The starting design is a nanobody (VHH) that has no well-defined position on its target, an acyl carrier protein from Verrucomicrobiaceae. Every structure and every shift in binding described here is a prediction, not a measurement.

Target sequence: MKVEARLKKIIVDQLGVTADKVVLTADLFKDLGADSLDAVELVMACEEEFNLSIRDEDAAKIRTVGDTLKTLIELGAR

Starting nanobody: QVQLVESGGGSVQAGGSLRLSCAASGNTDSISIMGWFRQGPGKEREGVASILEGFSATYYTDSVKGRFTISQDNAKNTIYLQMNSLKPEDTAMYFCAGTDLSGYELGDFEAFVYWGRGTQVTVSS

Predicted starting complex, target first:
Amino acid sequence: MKVEARLKKIIVDQLGVTADKVVLTADLFKDLGADSLDAVELVMACEEEFNLSIRDEDAAKIRTVGDTLKTLIELGAR
Amino acid sequence: QVQLVESGGGSVQAGGSLRLSCAASGNTDSISIMGWFRQGPGKEREGVASILEGFSATYYTDSVKGRFTISQDNAKNTIYLQMNSLKPEDTAMYFCAGTDLSGYELGDFEAFVYWGRGTQVTVSS
């Protein structure tokens, strides 16, 4: 399954949103309703799925779904 | 092996419309971004539109916004370019292209790896 599809599934599952709401410009907090605990759990789910480590400074760059995808790609997600 | 095959090119009067298709075959799991490029007479090849298939996110160069629409049929590994309100300056060879996500951002047309042979679009006055 492609990286982008796996990320979309993680977001749907973790935030309880419908897939049609998960667009690249969607703000995880304002648009998709994530709170701070949701953000931590989302990062952990991504680390597990893509077998990588996301440092706090990289996680701080994440606001949108697109930011998340870009961060994962830069960290070597496959 | 990945193959990209364009179709739908042709000649049309200014103000007209054309729809291009690009079918991808082979190891298409290696393609996450597909796009359209064009090269007019005596010009450098330029990116026109791209789409990230998993999110259906699109990007357009400024000169075609509002006139061109990129879309996809996920079941057939095919993308389309609906070209409306065509102008003589849209005359070009149109190429389908694809790439994976490695080191690539949506709207960055410089790292496409897979290329079709192109289809000619000619817009007359």
């Amino acid at each position: 399954m492609k990286v982008e599809a796996r990320l979309k599934k993680i977001i749907v599952d973790q935030l309880g949103v419908t897939a049609d709401k998960v667009v690249l410009t969607a703000d995880l907090f304002k648009d998709l309703g994530a709170d701070s605990l949701d953000a931590v759990e989302l990062v952990m789910a991504c680390e597990e799925e893509f077998n990588l480590s996301i440092r706090d400074e990289d996680a701080a760059k994440i606001r949108t779904v697109g930011d998340t995808l870009k961060t994962l790609i830069e960290l070597g997600a496959r | 092996q990945v193959q990209l095959v364009e179709s739908g090119g042709g000649s049309v009067q200014a103000g007209g419309s054309l729809r291009l298709s690009c079918a991808a075959s082979g190891n298409t799991d290696s393609i996450s971004i597909m796009g359209w490029f064009r090269q007019g007479p005596g010009k450098e090849r330029e990116g026109v539109a791209s789409i990230l298939e998993g999110f259906s996110a699109t990007y357009y160069t400024d000169s075609v916004k509002g006139r061109f629409t990129i879309s996809q049929d996920n079941a057939k590994n095919t993308i389309y370019l609906q070209m409306n309100s065509l102008k003589p300056e849209d005359t070009a060879m149109y190429f389908c292209a694809g790439t994976d996500l490695s080191g690539y951002e949506l709207g960055d047309f410089e790292a496409f790896v897979y290329w079709g042979r192109g289809t000619q679009v000619t817009v007359s006055s």

Residues are numbered sequentially along each chain, not by an antibody scheme. Each round makes changes to the reference, the best nanobody so far, and is judged against it.

Round 1 pairs S32F in CDR1 with A57L in CDR2, and the variant underperforms the starting design in silico. Both changes replace a small side chain with a larger hydrophobic one. The nanobody cannot be placed reliably before or after, so no contacts explain the result, and both changes are dropped.

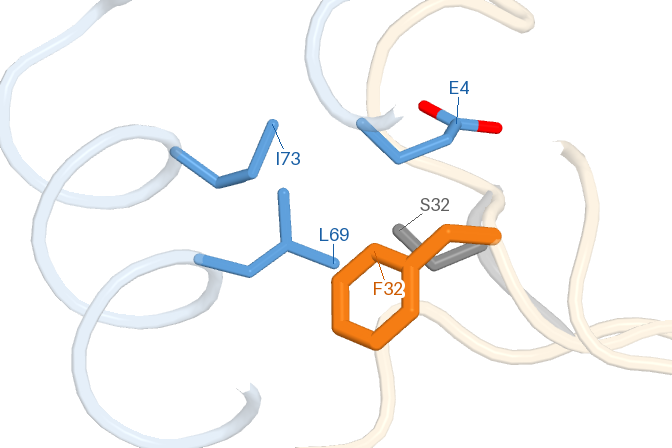
S32F is shown with the old side chain in gray, the new one in orange and target residues E4, L69 and I73 in blue. Only one of the repeated predictions is pictured each time, with dashes for its possible hydrogen bonds; the description keeps to bonds found in a majority of the models.

Round 2 makes L101I in CDR3, which the calculation favors. The nanobody now takes a defined position, with I101 resting against E4, L69 and I73 on the target's helices. Leucine and isoleucine are equal in size and similarly hydrophobic, so the gain probably comes from shape, as isoleucine branches closer to the backbone. This variant becomes the reference.

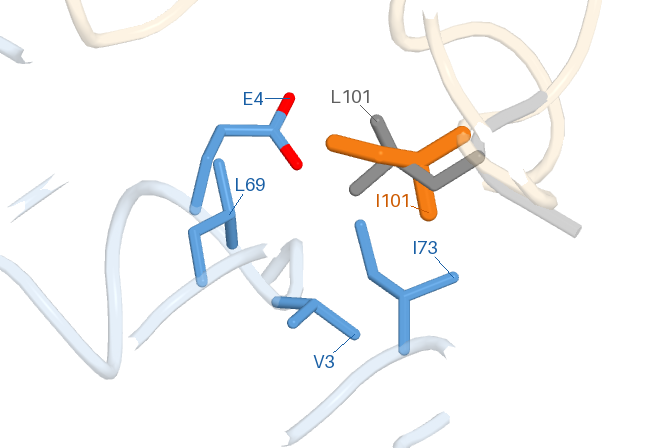
L101I is drawn beside target residues V3, E4, L69 and I73.

In round 3, D29Q in CDR1 and G103L in CDR3 together are strongly disfavored by the calculation. In the reference, D29 only grazes the target's K2 and G103 has no lasting contact, yet the variant loses its defined position. Leucine may crowd or reshape a loop that glycine leaves flexible, but the contacts do not settle the cause.

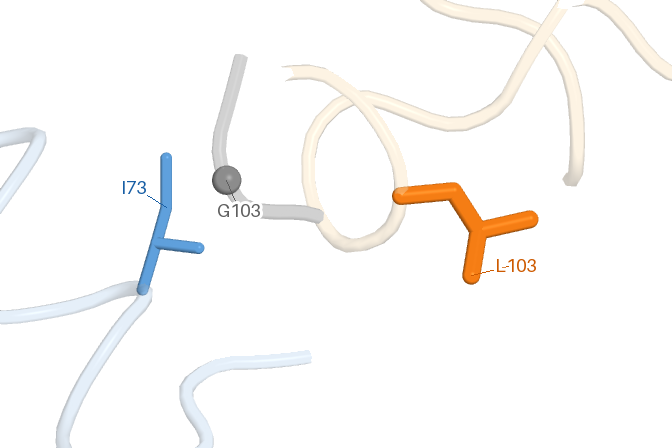
G103L appears with the target's I73.

Round 4 combines S32N in CDR1 with I101G in CDR3 and underperforms by a wide margin. The reference's S32 hydrogen-bonds to the target's E4, and its I101 lies against target residues E4, L69 and I73, while the variant has no reliable placement. Glycine removes that hydrophobic side chain and asparagine alters the reach of the hydrogen bond, so either could be responsible.

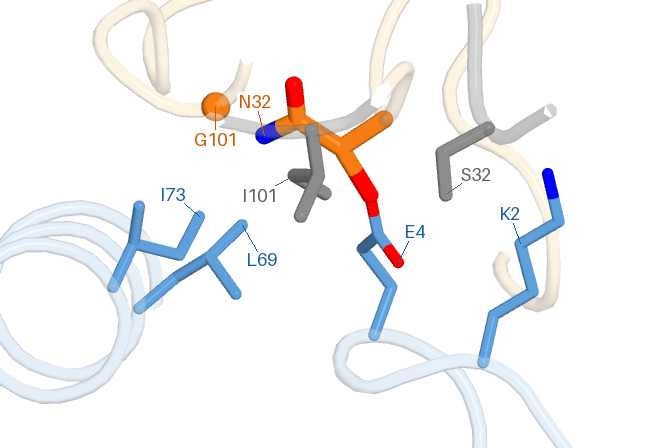
I101G and S32N are shown with target residues K2, E4, L69 and I73.

Round 5 tries T28N and D29G, both in CDR1, and the calculation disfavors the pair. Position 28 gives up its faint contact with the target's K2, while position 29 still brushes that lysine. The nanobody's Y104 gains a contact with the target's K70. Removing a negative charge near K2 may cost something, though such marginal contacts explain little.

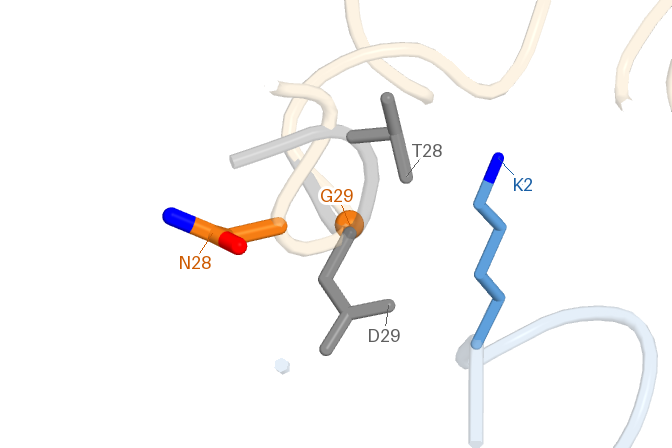
D29G and T28N are drawn with the target's K2.

Round 6 brings G54Q and F55V to CDR2, and the variant falls far short of the reference in silico. The backbone of G54 hydrogen-bonds to the target's K8, and F55 nestles among target residues E4, K8, V22, V23, L24 and V65. With the changes, the nanobody no longer settles in one place. Valine is probably too small to replace the ring, although glutamine may contribute to the loss.

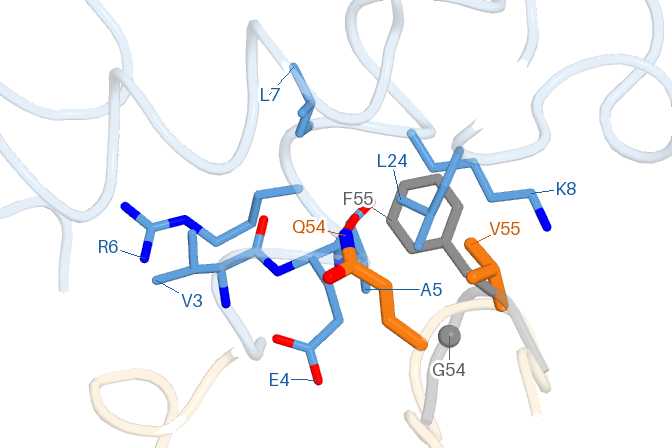
F55V and G54Q appear with target residues including E4, A5, K8 and L24.

In round 7, the CDR3 changes G103K and Y104M underperform the reference. Lysine at 103, like glycine, finds no stable partner. Y104 lies against the target's L24, L69 and I73, whereas methionine keeps the last two and trades L24 for K70. A flat ring may span this hydrophobic surface better than a flexible chain, but the effect of the added lysine cannot be separated out.

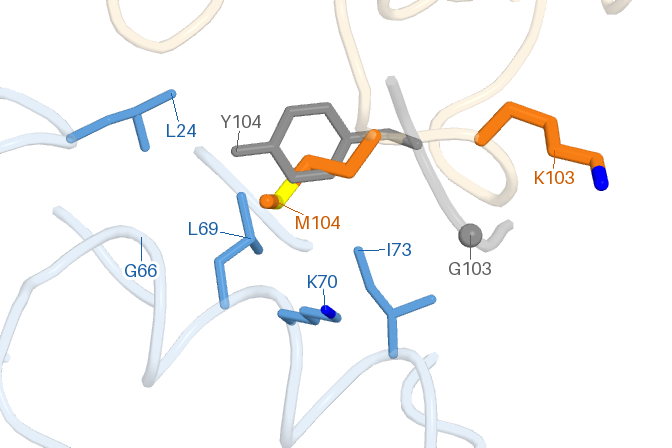
Y104M and G103K are shown with target residues L24, G66, L69, K70 and I73.

Round 8 joins F55R in CDR2 to E105N in CDR3, a combination the calculation heavily disfavors. The variant has no dependable position on the target. Arginine brings a charge to the largely hydrophobic site that F55 occupies, and neutral asparagine cannot keep the salt bridge from E105 to the target's K70. Both are plausible costs, and the reference still carries only L101I.

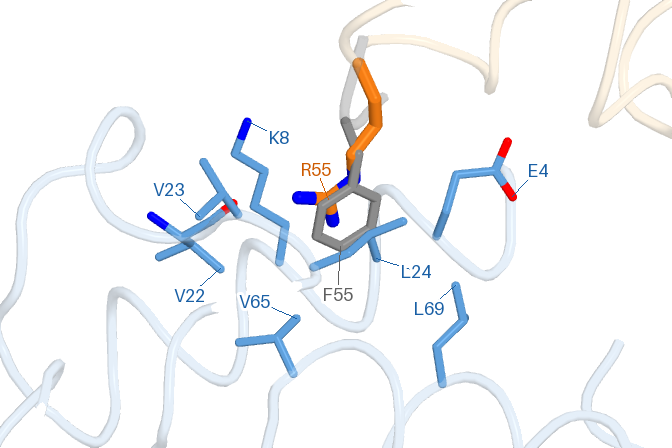
F55R is drawn among target residues E4, K8, V22, V23, L24, V65 and L69.

Round 9 introduces G54V in CDR2 and Y104F in CDR3, and the variant far outperforms the reference in silico. V54 keeps the backbone hydrogen bond to the target's K8 and adds side-chain packing against target residues E4, A5 and K8. F104 meets the target's L24, L69 and I73 just as tyrosine does, so those contacts need no hydroxyl. Covering more of the helix and presenting a less polar ring could each help, and neither is tested alone. Both enter the reference.

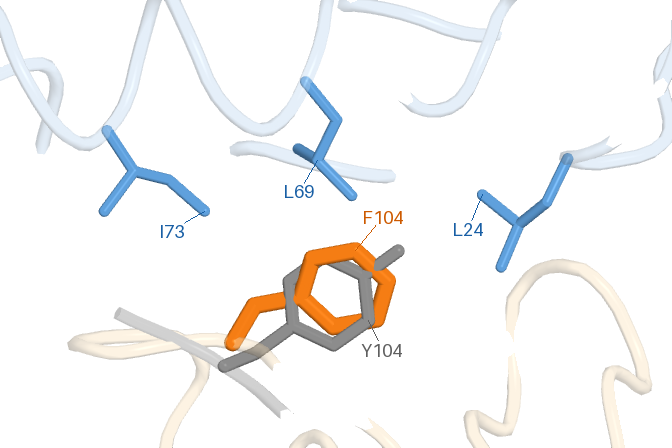
Y104F appears with target residues L24, L69 and I73.

Round 10 makes I101F in CDR3, which is strongly disfavored. In this reference I101 touches the target's E4 and I73. Phenylalanine reaches those and L69 too, and the nanobody's F104 picks up the target's K70. The added contacts do not explain the loss, though the ring may be too bulky to sit comfortably where isoleucine fits.

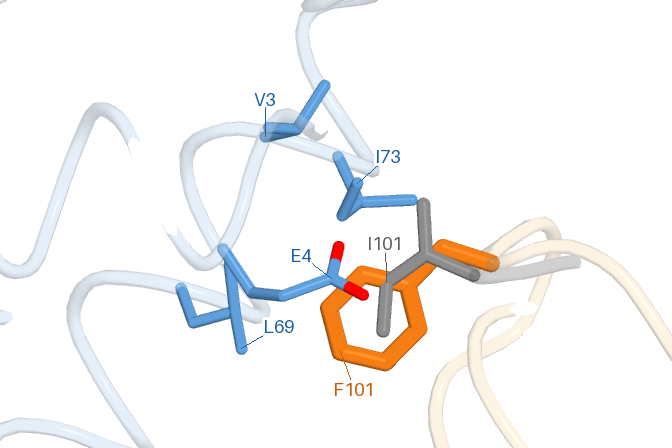
I101F is shown beside target residues V3, E4, L69 and I73.

In round 11, E53D in CDR2 and S102N in CDR3 underperform badly in silico. E53 forms a salt bridge with the target's K2, which aspartate, one methylene shorter, fails to keep. Position 102 skims the target's I73 either way, and the nanobody's F104 again gains the target's K70. The lost bridge is the likelier cause, suggesting that reach matters as well as charge.

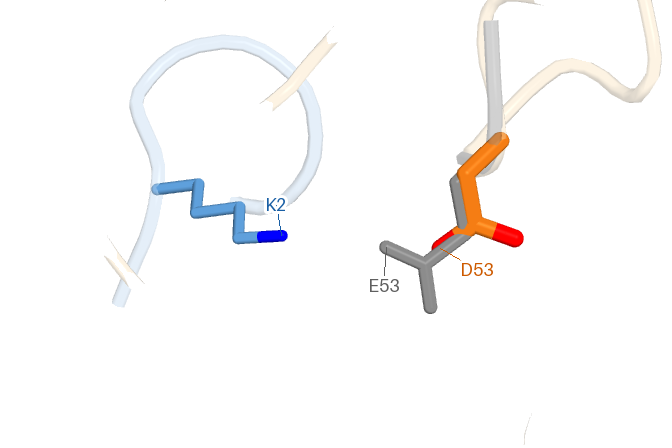
E53D is drawn with the target's K2.

Round 12 tests V54T in CDR2, and the calculation rates it about level with the reference. Threonine retains the packing against the target's E4 and K8 and the backbone hydrogen bond to K8, but loses touch with A5. Its branched shape resembles valine's, and a hydroxyl seems tolerable beside these charged residues. The reference keeps V54.

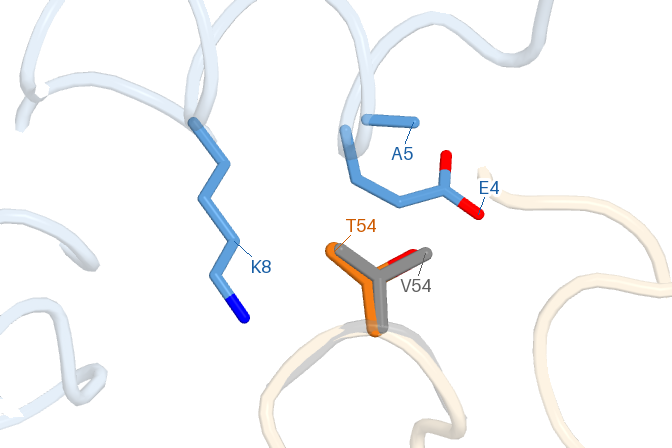
V54T appears with target residues E4, A5 and K8.

Round 13 couples F55K in CDR2 with L106I in CDR3, and the result is sharply disfavored. The reference's F55 sits among the target's E4, K8, V22, L24 and V65, while its L106 only grazes L24. The variant cannot be placed with any certainty. Exchanging the ring for a charged chain is the more probable cause, although the change at 106 is not ruled out.

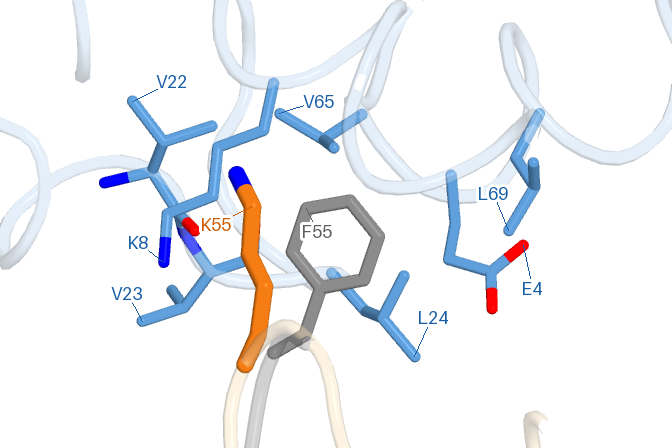
F55K is shown among target residues E4, K8, V22, V23, L24, V65 and L69.

In round 14, S32Y in CDR1 greatly underperforms in silico. Tyrosine exchanges serine's hydrogen bond to the target's E4 for packing against E4, L69 and I73, the surface that CDR3 already uses. Elsewhere in the nanobody, E53 loses its salt bridge to target K2, I101 leaves target E4 and F104 leaves target L24. The large ring appears to win its contacts by displacing its neighbors.

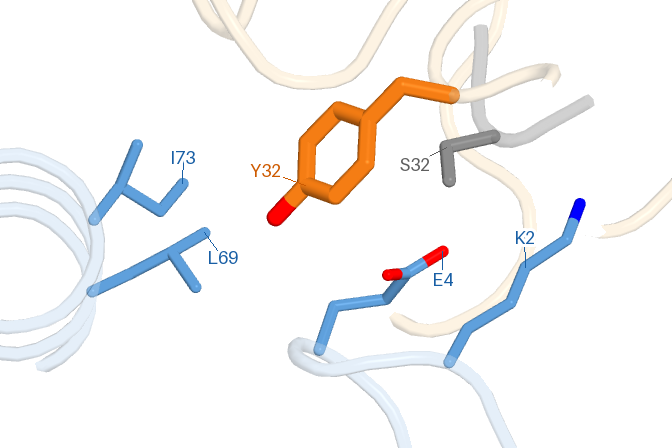
S32Y is drawn with target residues K2, E4, L69 and I73.

Round 15 pairs S56D in CDR2 with E110D in CDR3, and the calculation favors the variant. Neither position holds a lasting contact with the target before or after, so direct contacts do not account for the gain. Longer-range electrostatics or a shift in loop conformation might. Both changes are carried into the reference.

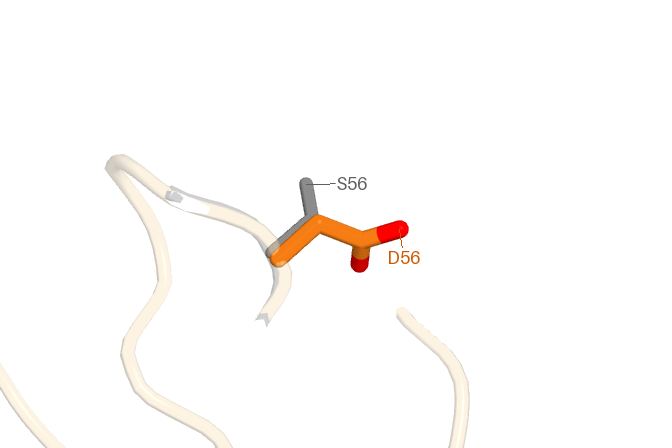
S56D is shown with no target residue near enough to draw.

Round 16 makes I101D in CDR3, and the variant underperforms the reference by a large margin. I101 lies against the target's E4, L69 and I73, and with aspartate the nanobody loses its defined position. A carboxylate is likely to be repelled by E4 and poorly accommodated against the two hydrophobic side chains, so I101 stays.

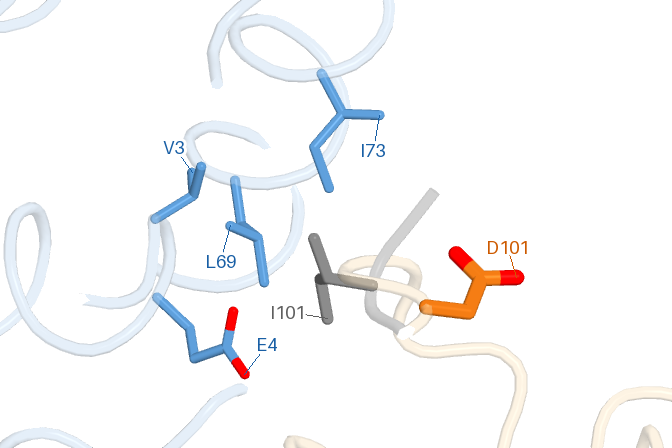
I101D appears beside target residues V3, E4, L69 and I73.

The best design overall is the one from round 15, carrying G54V, S56D, L101I, Y104F and E110D. It far outperforms the starting nanobody in silico, and its interface is predicted with confidence.

Final nanobody: QVQLVESGGGSVQAGGSLRLSCAASGNTDSISIMGWFRQGPGKEREGVASILEVFDATYYTDSVKGRFTISQDNAKNTIYLQMNSLKPEDTAMYFCAGTDISGFELGDFDAFVYWGRGTQVTVSS

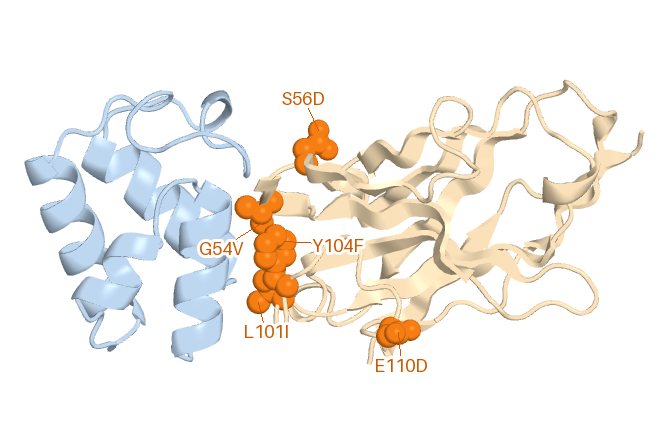
The whole final complex is shown with the target in pale blue, the nanobody in pale orange and the side chains that differ from the start as orange spheres.

On this target, the predictions favor a binder that covers the hydrophobic surface around L24, V65, L69 and I73 with closely fitted side chains. In the nanobody, that means phenylalanine at 55, isoleucine at 101 and an aromatic ring at 104, with L52 and A57 also resting on the target's L24. The evidence is firmest at 101, where single changes place isoleucine above leucine, phenylalanine and aspartate. Positions 55 and 104 are only ever changed alongside another residue. At 54, valine and threonine serve about equally against the helix bearing the target's E4 and K8.

Around that core, the favored designs meet the target's charges with polar partners. The nanobody's S32 hydrogen-bonds to target E4, and its E53 and E105 form salt bridges with target K2 and K70, respectively. Backbone hydrogen bonds link its I31 to target K2 and its V54 to target K8.

The predictions argue against a charged or much smaller side chain at 55 or 101, an aromatic ring at 32 or 101, and probably a shorter acid at 53. Extra contacts alone are a poor guide, since a larger residue can touch more of this target and still weaken predicted binding.